# Designing a nanobody against a helical face of Csm2

How does a binder cover a surface where oily and charged side chains lie close together? Nonpolar groups need snug partners, while charges need either a polar partner or continued access to water. This is the problem posed by a largely helical site on the CRISPR system Cms protein Csm2 from Desulfobacterales.

Target sequence: MRVADEIKAHFDKNKNHQFGDVPASTIVKWAESCKFKERQLTPTQMRRFYDAIRGVWDDPKMKNMADGDKLEEMFLARLIFLRPAFAGAVRKNKIPPAFKEIMDQSIQKVKKKKDMYKFVKFFEAIIQYAE

Starting nanobody: QVQLQESGGGLVQAGGSLRLSCTASGRTFRIRVMGWFRQAPGKDREFVAAISWRDGTTDNAGSVKGRFTISRDNAKNTVYLQMNSLKPEDTAVYYCAALYYDREIGTFTVDYWGQGTQVTVSS

A model of the two together, with the target as the first chain:
Amino acid sequence: MRVADEIKAHFDKNKNHQFGDVPASTIVKWAESCKFKERQLTPTQMRRFYDAIRGVWDDPKMKNMADGDKLEEMFLARLIFLRPAFAGAVRKNKIPPAFKEIMDQSIQKVKKKKDMYKFVKFFEAIIQYAE
Amino acid sequence: QVQLQESGGGLVQAGGSLRLSCTASGRTFRIRVMGWFRQAPGKDREFVAAISWRDGTTDNAGSVKGRFTISRDNAKNTVYLQMNSLKPEDTAVYYCAALYYDREIGTFTVDYWGQGTQVTVSS
Repeated sequence: MRVADEIKAHFDKNKNHQFGDVPASTIVKWAESCKFKERQLTPTQMRRFYDAIRGVWDDPKMKNMADGDKLEEMFLARLIFLRPAFAGAVRKNKIPPAFKEIMDQSIQKVKKKKDMYKFVKFFEAIIQYAE
Repeated sequence: QVQLQESGGGLVQAGGSLRLSCTASGRTFRIRVMGWFRQAPGKDREFVAAISWRDGTTDNAGSVKGRFTISRDNAKNTVYLQMNSLKPEDTAVYYCAALYYDREIGTFTVDYWGQGTQVTVSS
């Protein structure tokens, strides 16, 4: 089963869950199962996306939030604005469509600080496991 | 439906300033965030700045922080991008975008884009 399908199935079965409700072991399993090649996830593209994600996570307002706090609207907007960026990168063959699918599904499940934490860790794990 | 129209682009010398405008029309009630993106030739479209429609909270990309300011005029359904201390690397087509809440999918979507306005910064 493709990782994008596993993520969708998880949330179809667990409709009240957001990304932060996913066990850490499942996050690691998904990231390892992606098996992207380094040439598919070039450092330039991954730095571009990671810088945007870290810009949200490292914001002082984020650091002052409790884990269960809802993200401010502007933080959600910054994450959602990545979706058109992924679409453009797919059209230019700069990232795989599977990467975009995985990111889109994950971002849709980020509402609270704890969700953002798990998403950051998931993104980092995907890169770490890339071959 | 929402329509976005950018204006204010042009040619400017390095160190100069420009002010871009984006006017929203149509069914603007559902807009939650408006933002600016840019795309240089041969490069990917990148985020520049965004402003919350309701409370005016702003966010800027690191590359333009301190130089660009986004603002909003609620009465005119218009957002502005004040661009100061312009550099040749700011040369790009600048696009306005609107983010609205899609009740059916339970999160935000970005479906409305302007046609773009060219900014050219000469050395």

All structures and binding effects here are inferred by computation, not observed in experiments. Numbering is sequential along each chain, with no antibody scheme. Mutations are always in the binder, and each design is compared with the working design, the best so far.

## CDR2 and the central helix

At the start, binder S52 hydrogen-bonds to target E73, and F108 in CDR3 rests against target E73, L76 and I80. Would adopting S52N/F108V improve predicted binding? No, it is a setback. No reliable binding pose emerges. Valine may be too short for this nonpolar surface, or asparagine may fit poorly beside E73, but their effects cannot be separated.

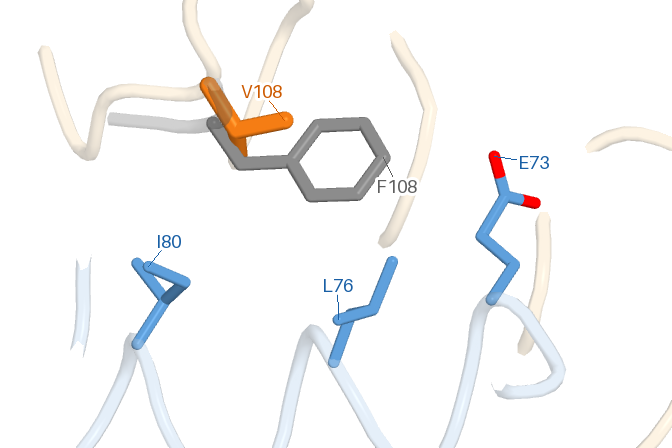
F108V overlaid on the earlier pose near E73, L76 and I80, with the old side chain gray, the new one orange and target residues blue. The close-ups each come from a single predicted structure, whose polar contacts are dashed; a bond that most other predictions lack is treated as absent in the text.

Binder D59 lies against target M74 and R78, forming a salt bridge with the arginine, while I51 grazes target M74 and G106 grazes target K111. Does I51L/D59E/G106W gain or lose predicted affinity? It loses a great deal. The complex cannot be modelled with confidence, even though glutamate keeps the negative charge. Its extra length could matter, as could replacing a flexible loop glycine with tryptophan.

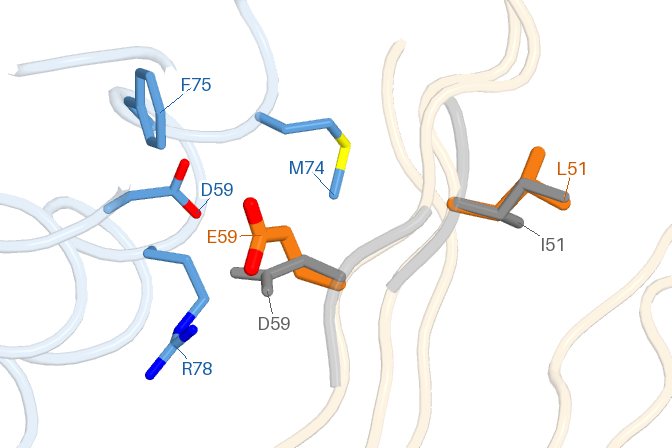
D59E and I51L overlaid on the earlier pose, near target M74, F75 and R78.

Binder R32 in CDR1 makes another salt bridge, with target E73. Does R32H/D59G/G106T, which also changes the partner of R78 and the glycine near K111, show enhanced predicted affinity? No, it is greatly diminished. The pose is uncertain. Glycine has no side chain and histidine is short and mostly neutral, so the design probably gives up both ion pairs with little in return.

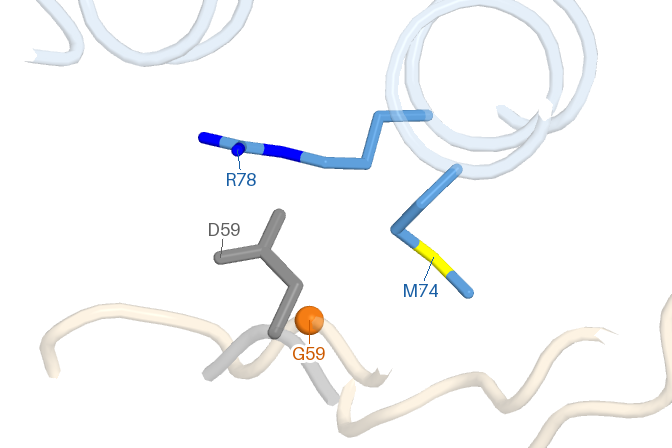
D59G beside target M74 and R78.

Binder V33 touches target E73, M74, A77 and F81, and L99 sits against target A77, I80 and F81. Does V33A/D59Q/L99Y, again changing the contact with M74 and R78, make a better or worse binder? A far worse one, by prediction. No dependable pose is found. Alanine may leave a gap while tyrosine crowds the adjoining space, and glutamine adds the loss of a charge.

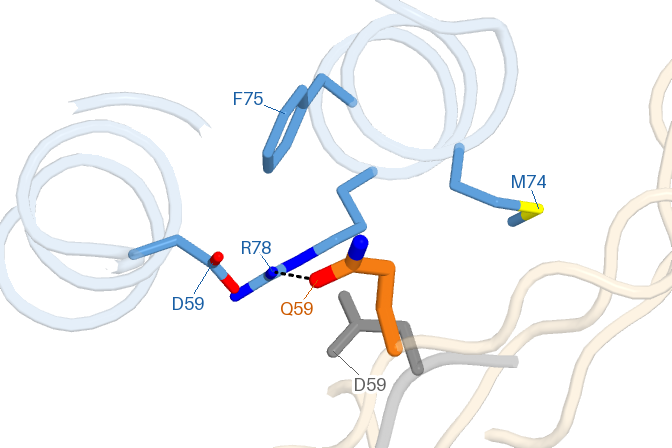
D59Q near target M74, F75 and R78.

Binder T57 shares target M74 with D59, while L99 covers the patch around target A77. Would switching to T57I/D59N/L99D improve computed binding? No, it is a large setback. There is no trustworthy pose to inspect. A plausible cause is aspartate at 99, since burying a charge against nonpolar residues is costly, although the other mutations may contribute.

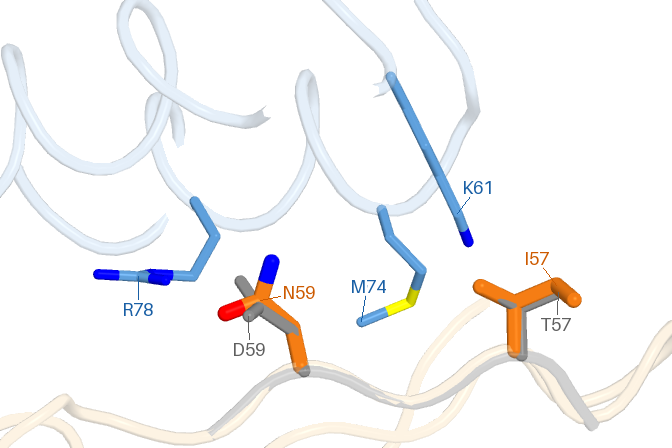
D59N and T57I overlaid on the earlier pose, near target K61, M74 and R78.

## CDR3 and the nonpolar patch

The starting design still stands, with T57 on target M74, L99 on A77, I80 and F81, and F108 on E73, L76 and I80. Does T57S/L99I/F108L gain or lose predicted affinity? It gains, and becomes the working design.

Binder I99 keeps the same partners, L108 keeps target L76 and I80 but leaves E73, and S57 only brushes M74. Binder V110 now reaches target I80 too. Medium-sized aliphatic side chains may settle together more closely here, though no single mutation can take the credit.

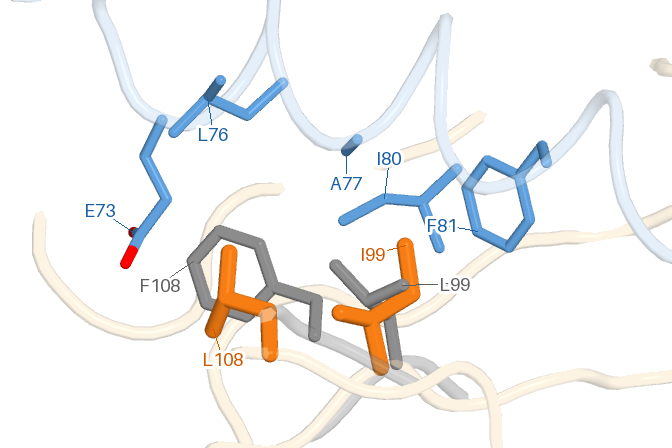
L99I and F108L with target E73, L76, A77, I80 and F81.

Binder R32 pairs with target E73, and the small A50 in CDR2 lies against target M74. Does R32Y/A50Q enhance predicted affinity? No, it is sharply diminished. The model offers no convincing pose. Tyrosine cannot supply arginine's positive charge, and glutamine may be too large and polar for the space beside M74.

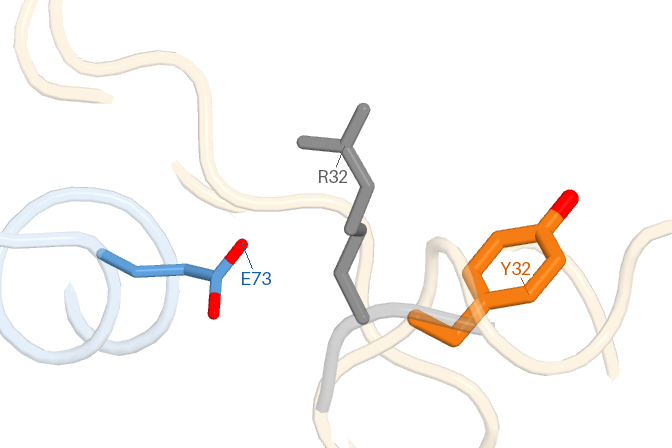
R32Y overlaid on the earlier pose beside target E73.

With A50 against target M74 and L108 against target L76 and I80, does A50L/L108A make a better or worse binder? The prediction is a much worse one. Its placement on the target is unresolved. The overall composition is unchanged, so the location of bulk seems to matter: leucine may crowd position 50, while alanine may fall short at 108.

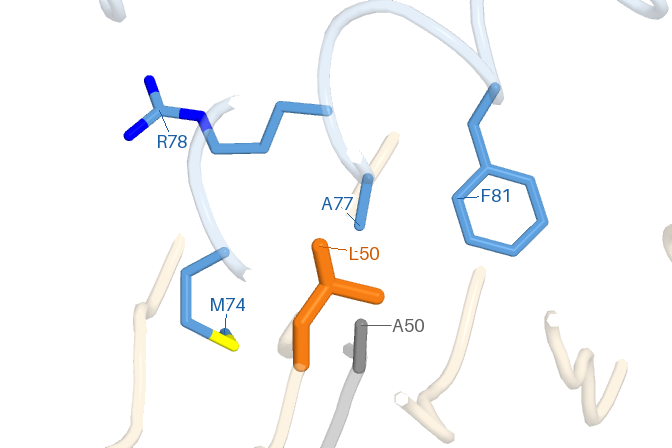
A50L near target M74, A77, R78 and F81.

Binder G35 lightly touches target F81, S57 lightly touches M74, and I99 contacts A77, I80 and F81. Would moving to G35I/S57G/I99W improve modelled binding? No, it is a major setback. No credible pose results. Both isoleucine and tryptophan add volume near F81, and overcrowding could outweigh any benefit from their hydrophobicity.

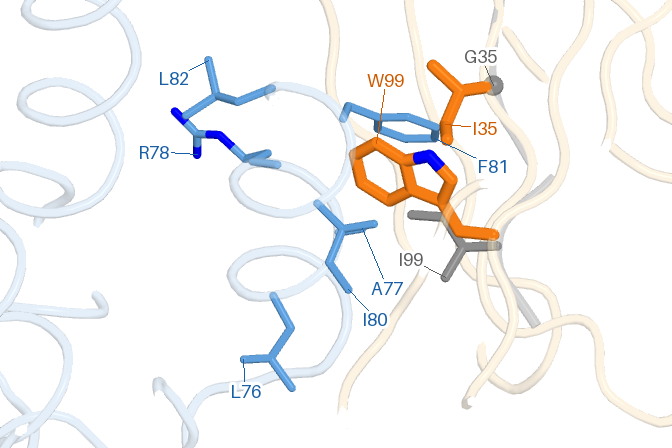
I99W and G35I overlaid on the earlier pose, near target A77, I80 and F81.

## Around target I80, F81 and P84

Binder L108 covers target L76 and I80, and V110 meets target I80 and P84. Does L108F/V110Y gain or lose computed affinity? It loses heavily. The pose is again unreliable. The starting design accommodates F108, which casts suspicion on the large, rigid tyrosine at 110 or on the two rings together.

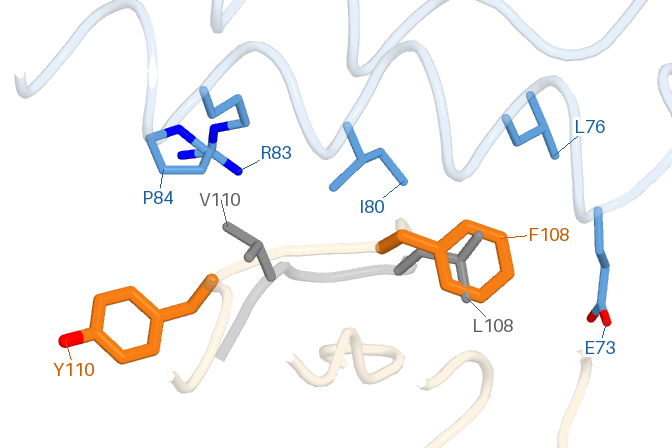
V110Y and L108F near target L76, I80, R83 and P84.

Binder T58 makes only glancing contact with target M74, while V110 rests on target I80 and P84. Does T58R/V110L show enhanced predicted affinity? Yes, greatly enhanced, and both mutations enter the working design.

L110 spans target I80, F81 and P84, whereas R58 still hardly touches M74. Binder A50 picks up target F81 as V33 releases it. In the framework, D44 trades its hydrogen bond to target Q45 and packing against R48 for contact with K92, which also hydrogen-bonds to the backbone of binder G42. Leucine's longer, flexible reach is a likely explanation, though R58 may help indirectly.

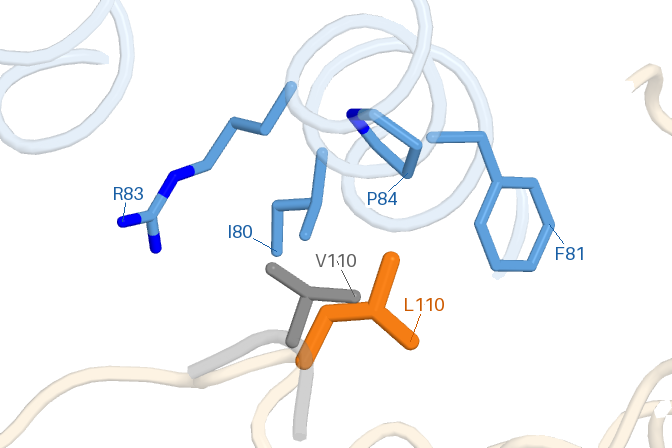
V110L with target I80, F81, R83 and P84.

Binder A50 now contacts target M74 and F81, and L110 bridges I80, F81 and P84. Does A50S/L110N make a better or worse binder? A much worse one is predicted.

S50 only skims its partners, and N110 retains just F81. Binder V33 regains F81, D44 shifts from target K92 back to R48, and D59 loses M74. Asparagine is close to leucine in size, so its polarity probably suits this surface poorly, and serine may add a similar penalty.

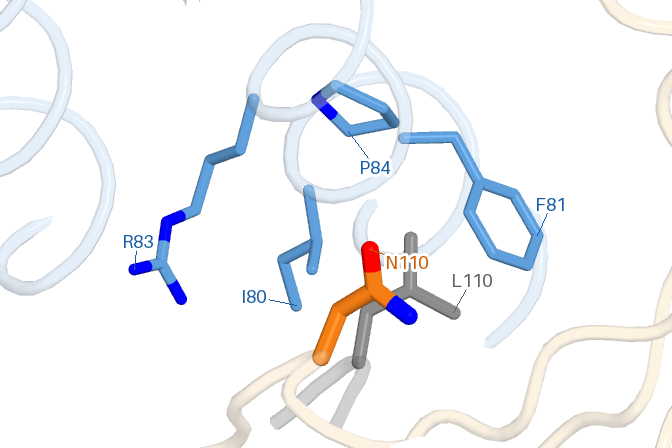
L110N near target I80, F81, R83 and P84.

## The charged rim and its neighbors

In the working design, S52 only grazes target E73 and M74, and T107 hydrogen-bonds to target K111. Would taking up S52A/T107R improve predicted binding? Yes, it is an improvement, and both are carried forward.

A52 keeps a faint contact with M74, while R107 lies against target Q108 and hydrogen-bonds to it. Arginine's length and polar tip may suit this edge, and the serine hydroxyl appears dispensable by this stage.

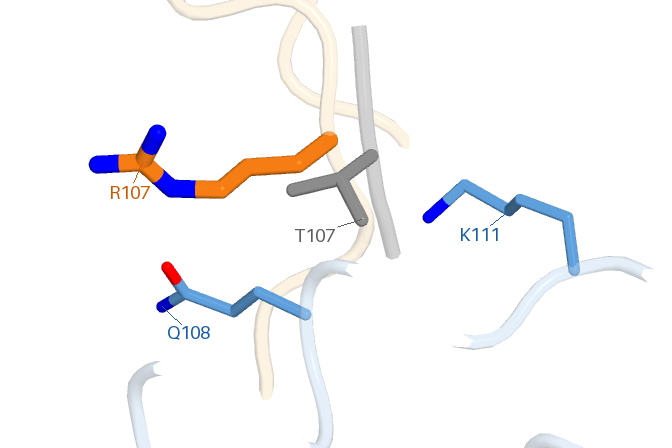
T107R near target Q108 and K111.

Binder F29 and M34 have no persistent target contact, while D59 touches target M74 and ion-pairs with R78. Does F29S/M34V/D59Y gain or lose predicted affinity? It gains, giving a new working design.

Y59 lies against M74 and R78 without a salt bridge, and binder V33 contacts target F81 again. A broad ring against methionine and arginine may make up for the lost charge. S29 and V34 stay away from the target but could reshape CDR1. The salt bridge is evidently not essential, so its loss need not explain the earlier setbacks involving position 59.

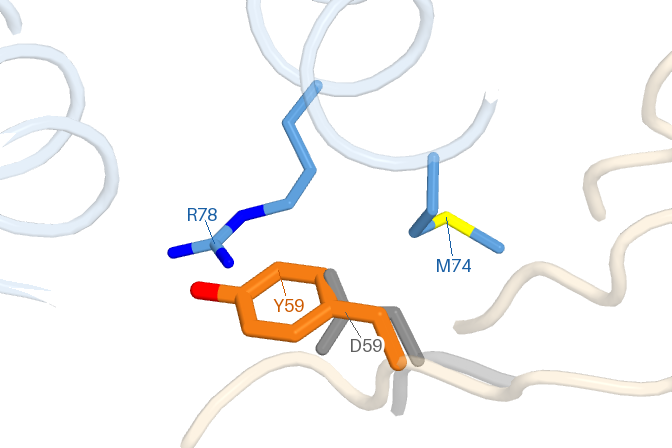
D59Y beside target M74 and R78.

Binder V33 contacts target E73, M74, A77 and F81, S57 brushes M74, and L108 covers L76 and I80. Does V33F/S57T/L108F enhance computed affinity? No, it is much diminished.

F33 misses F81, and F108 leaves L76 while forming a backbone hydrogen bond with target Q108. T57 presses on M74 and binder F37 reaches target P84. However, binder R32 stops packing against E73, R54 loses its salt bridge to E73, and A50 loses M74. The added rings probably push neighboring contacts apart.

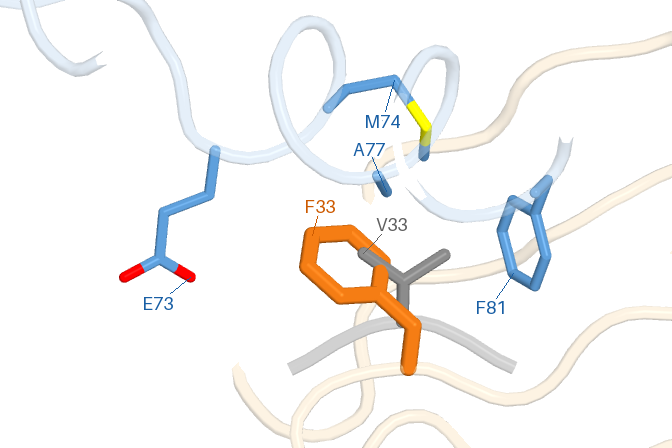
V33F near target E73, M74, A77 and F81.

Binder G35 is in slight contact with target F81, and Y59 rests on target M74 and R78. Does G35N/Y59H make a better or worse binder? It is predicted to be far worse.

H59 keeps both partners, N35 settles against F81, and binder F37 reaches P84, but V33 and L110 both lose F81. A polar amide may be displacing better nonpolar partners, although histidine's smaller ring could also cost something.

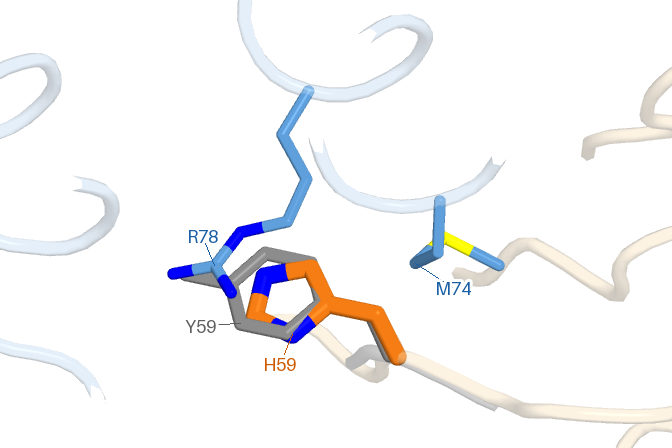
Y59H beside target M74 and R78.

## What this surface asks of a binder

The best design overall is the one completed by F29S/M34V/D59Y, which also carries T57S/L99I/F108L, T58R/V110L and S52A/T107R. Its predicted binding is far better than that of the start, and its interface is modelled with confidence.

Final nanobody: QVQLQESGGGLVQAGGSLRLSCTASGRTSRIRVVGWFRQAPGKDREFVAAIAWRDGSRYNAGSVKGRFTISRDNAKNTVYLQMNSLKPEDTAVYYCAAIYYDREIGRLTLDYWGQGTQVTVSS

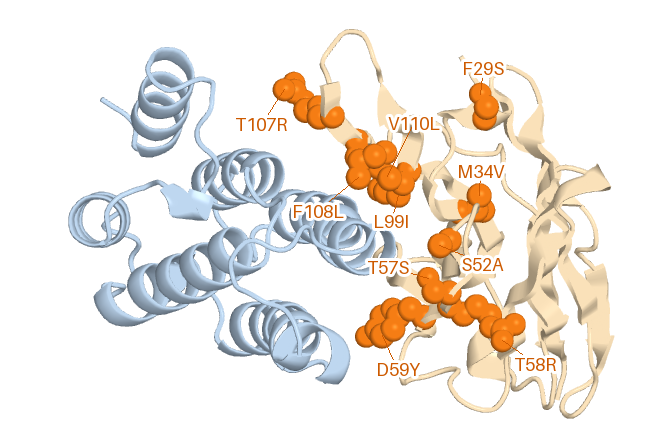
The final complex, with the target pale blue, the binder pale orange and side chains that differ from the start as orange spheres.

The predictions favor close aliphatic coverage of target M74, L76, A77, I80, F81 and P84. Binder I99, L108 and L110 supply medium-sized side chains, with the smaller V33 and A50 alongside and glycine leaving room at 35. Framework F37 and F47 border target F81, and W113 covers P84.

At the rim, they favor positive binder residues R32 and R54 facing target E73, a tyrosine at 59 across M74 and R78, and a long polar side chain at 107 beside Q108. Framework G42 and D44 meet target K92.

They disfavor extra bulk at binder positions 33, 35, 50, 99 and 110 beyond these choices, very short side chains at 108, and polar groups against the nonpolar center. Because every design changes several residues at once, these preferences are better supported as combinations than as rules for single positions.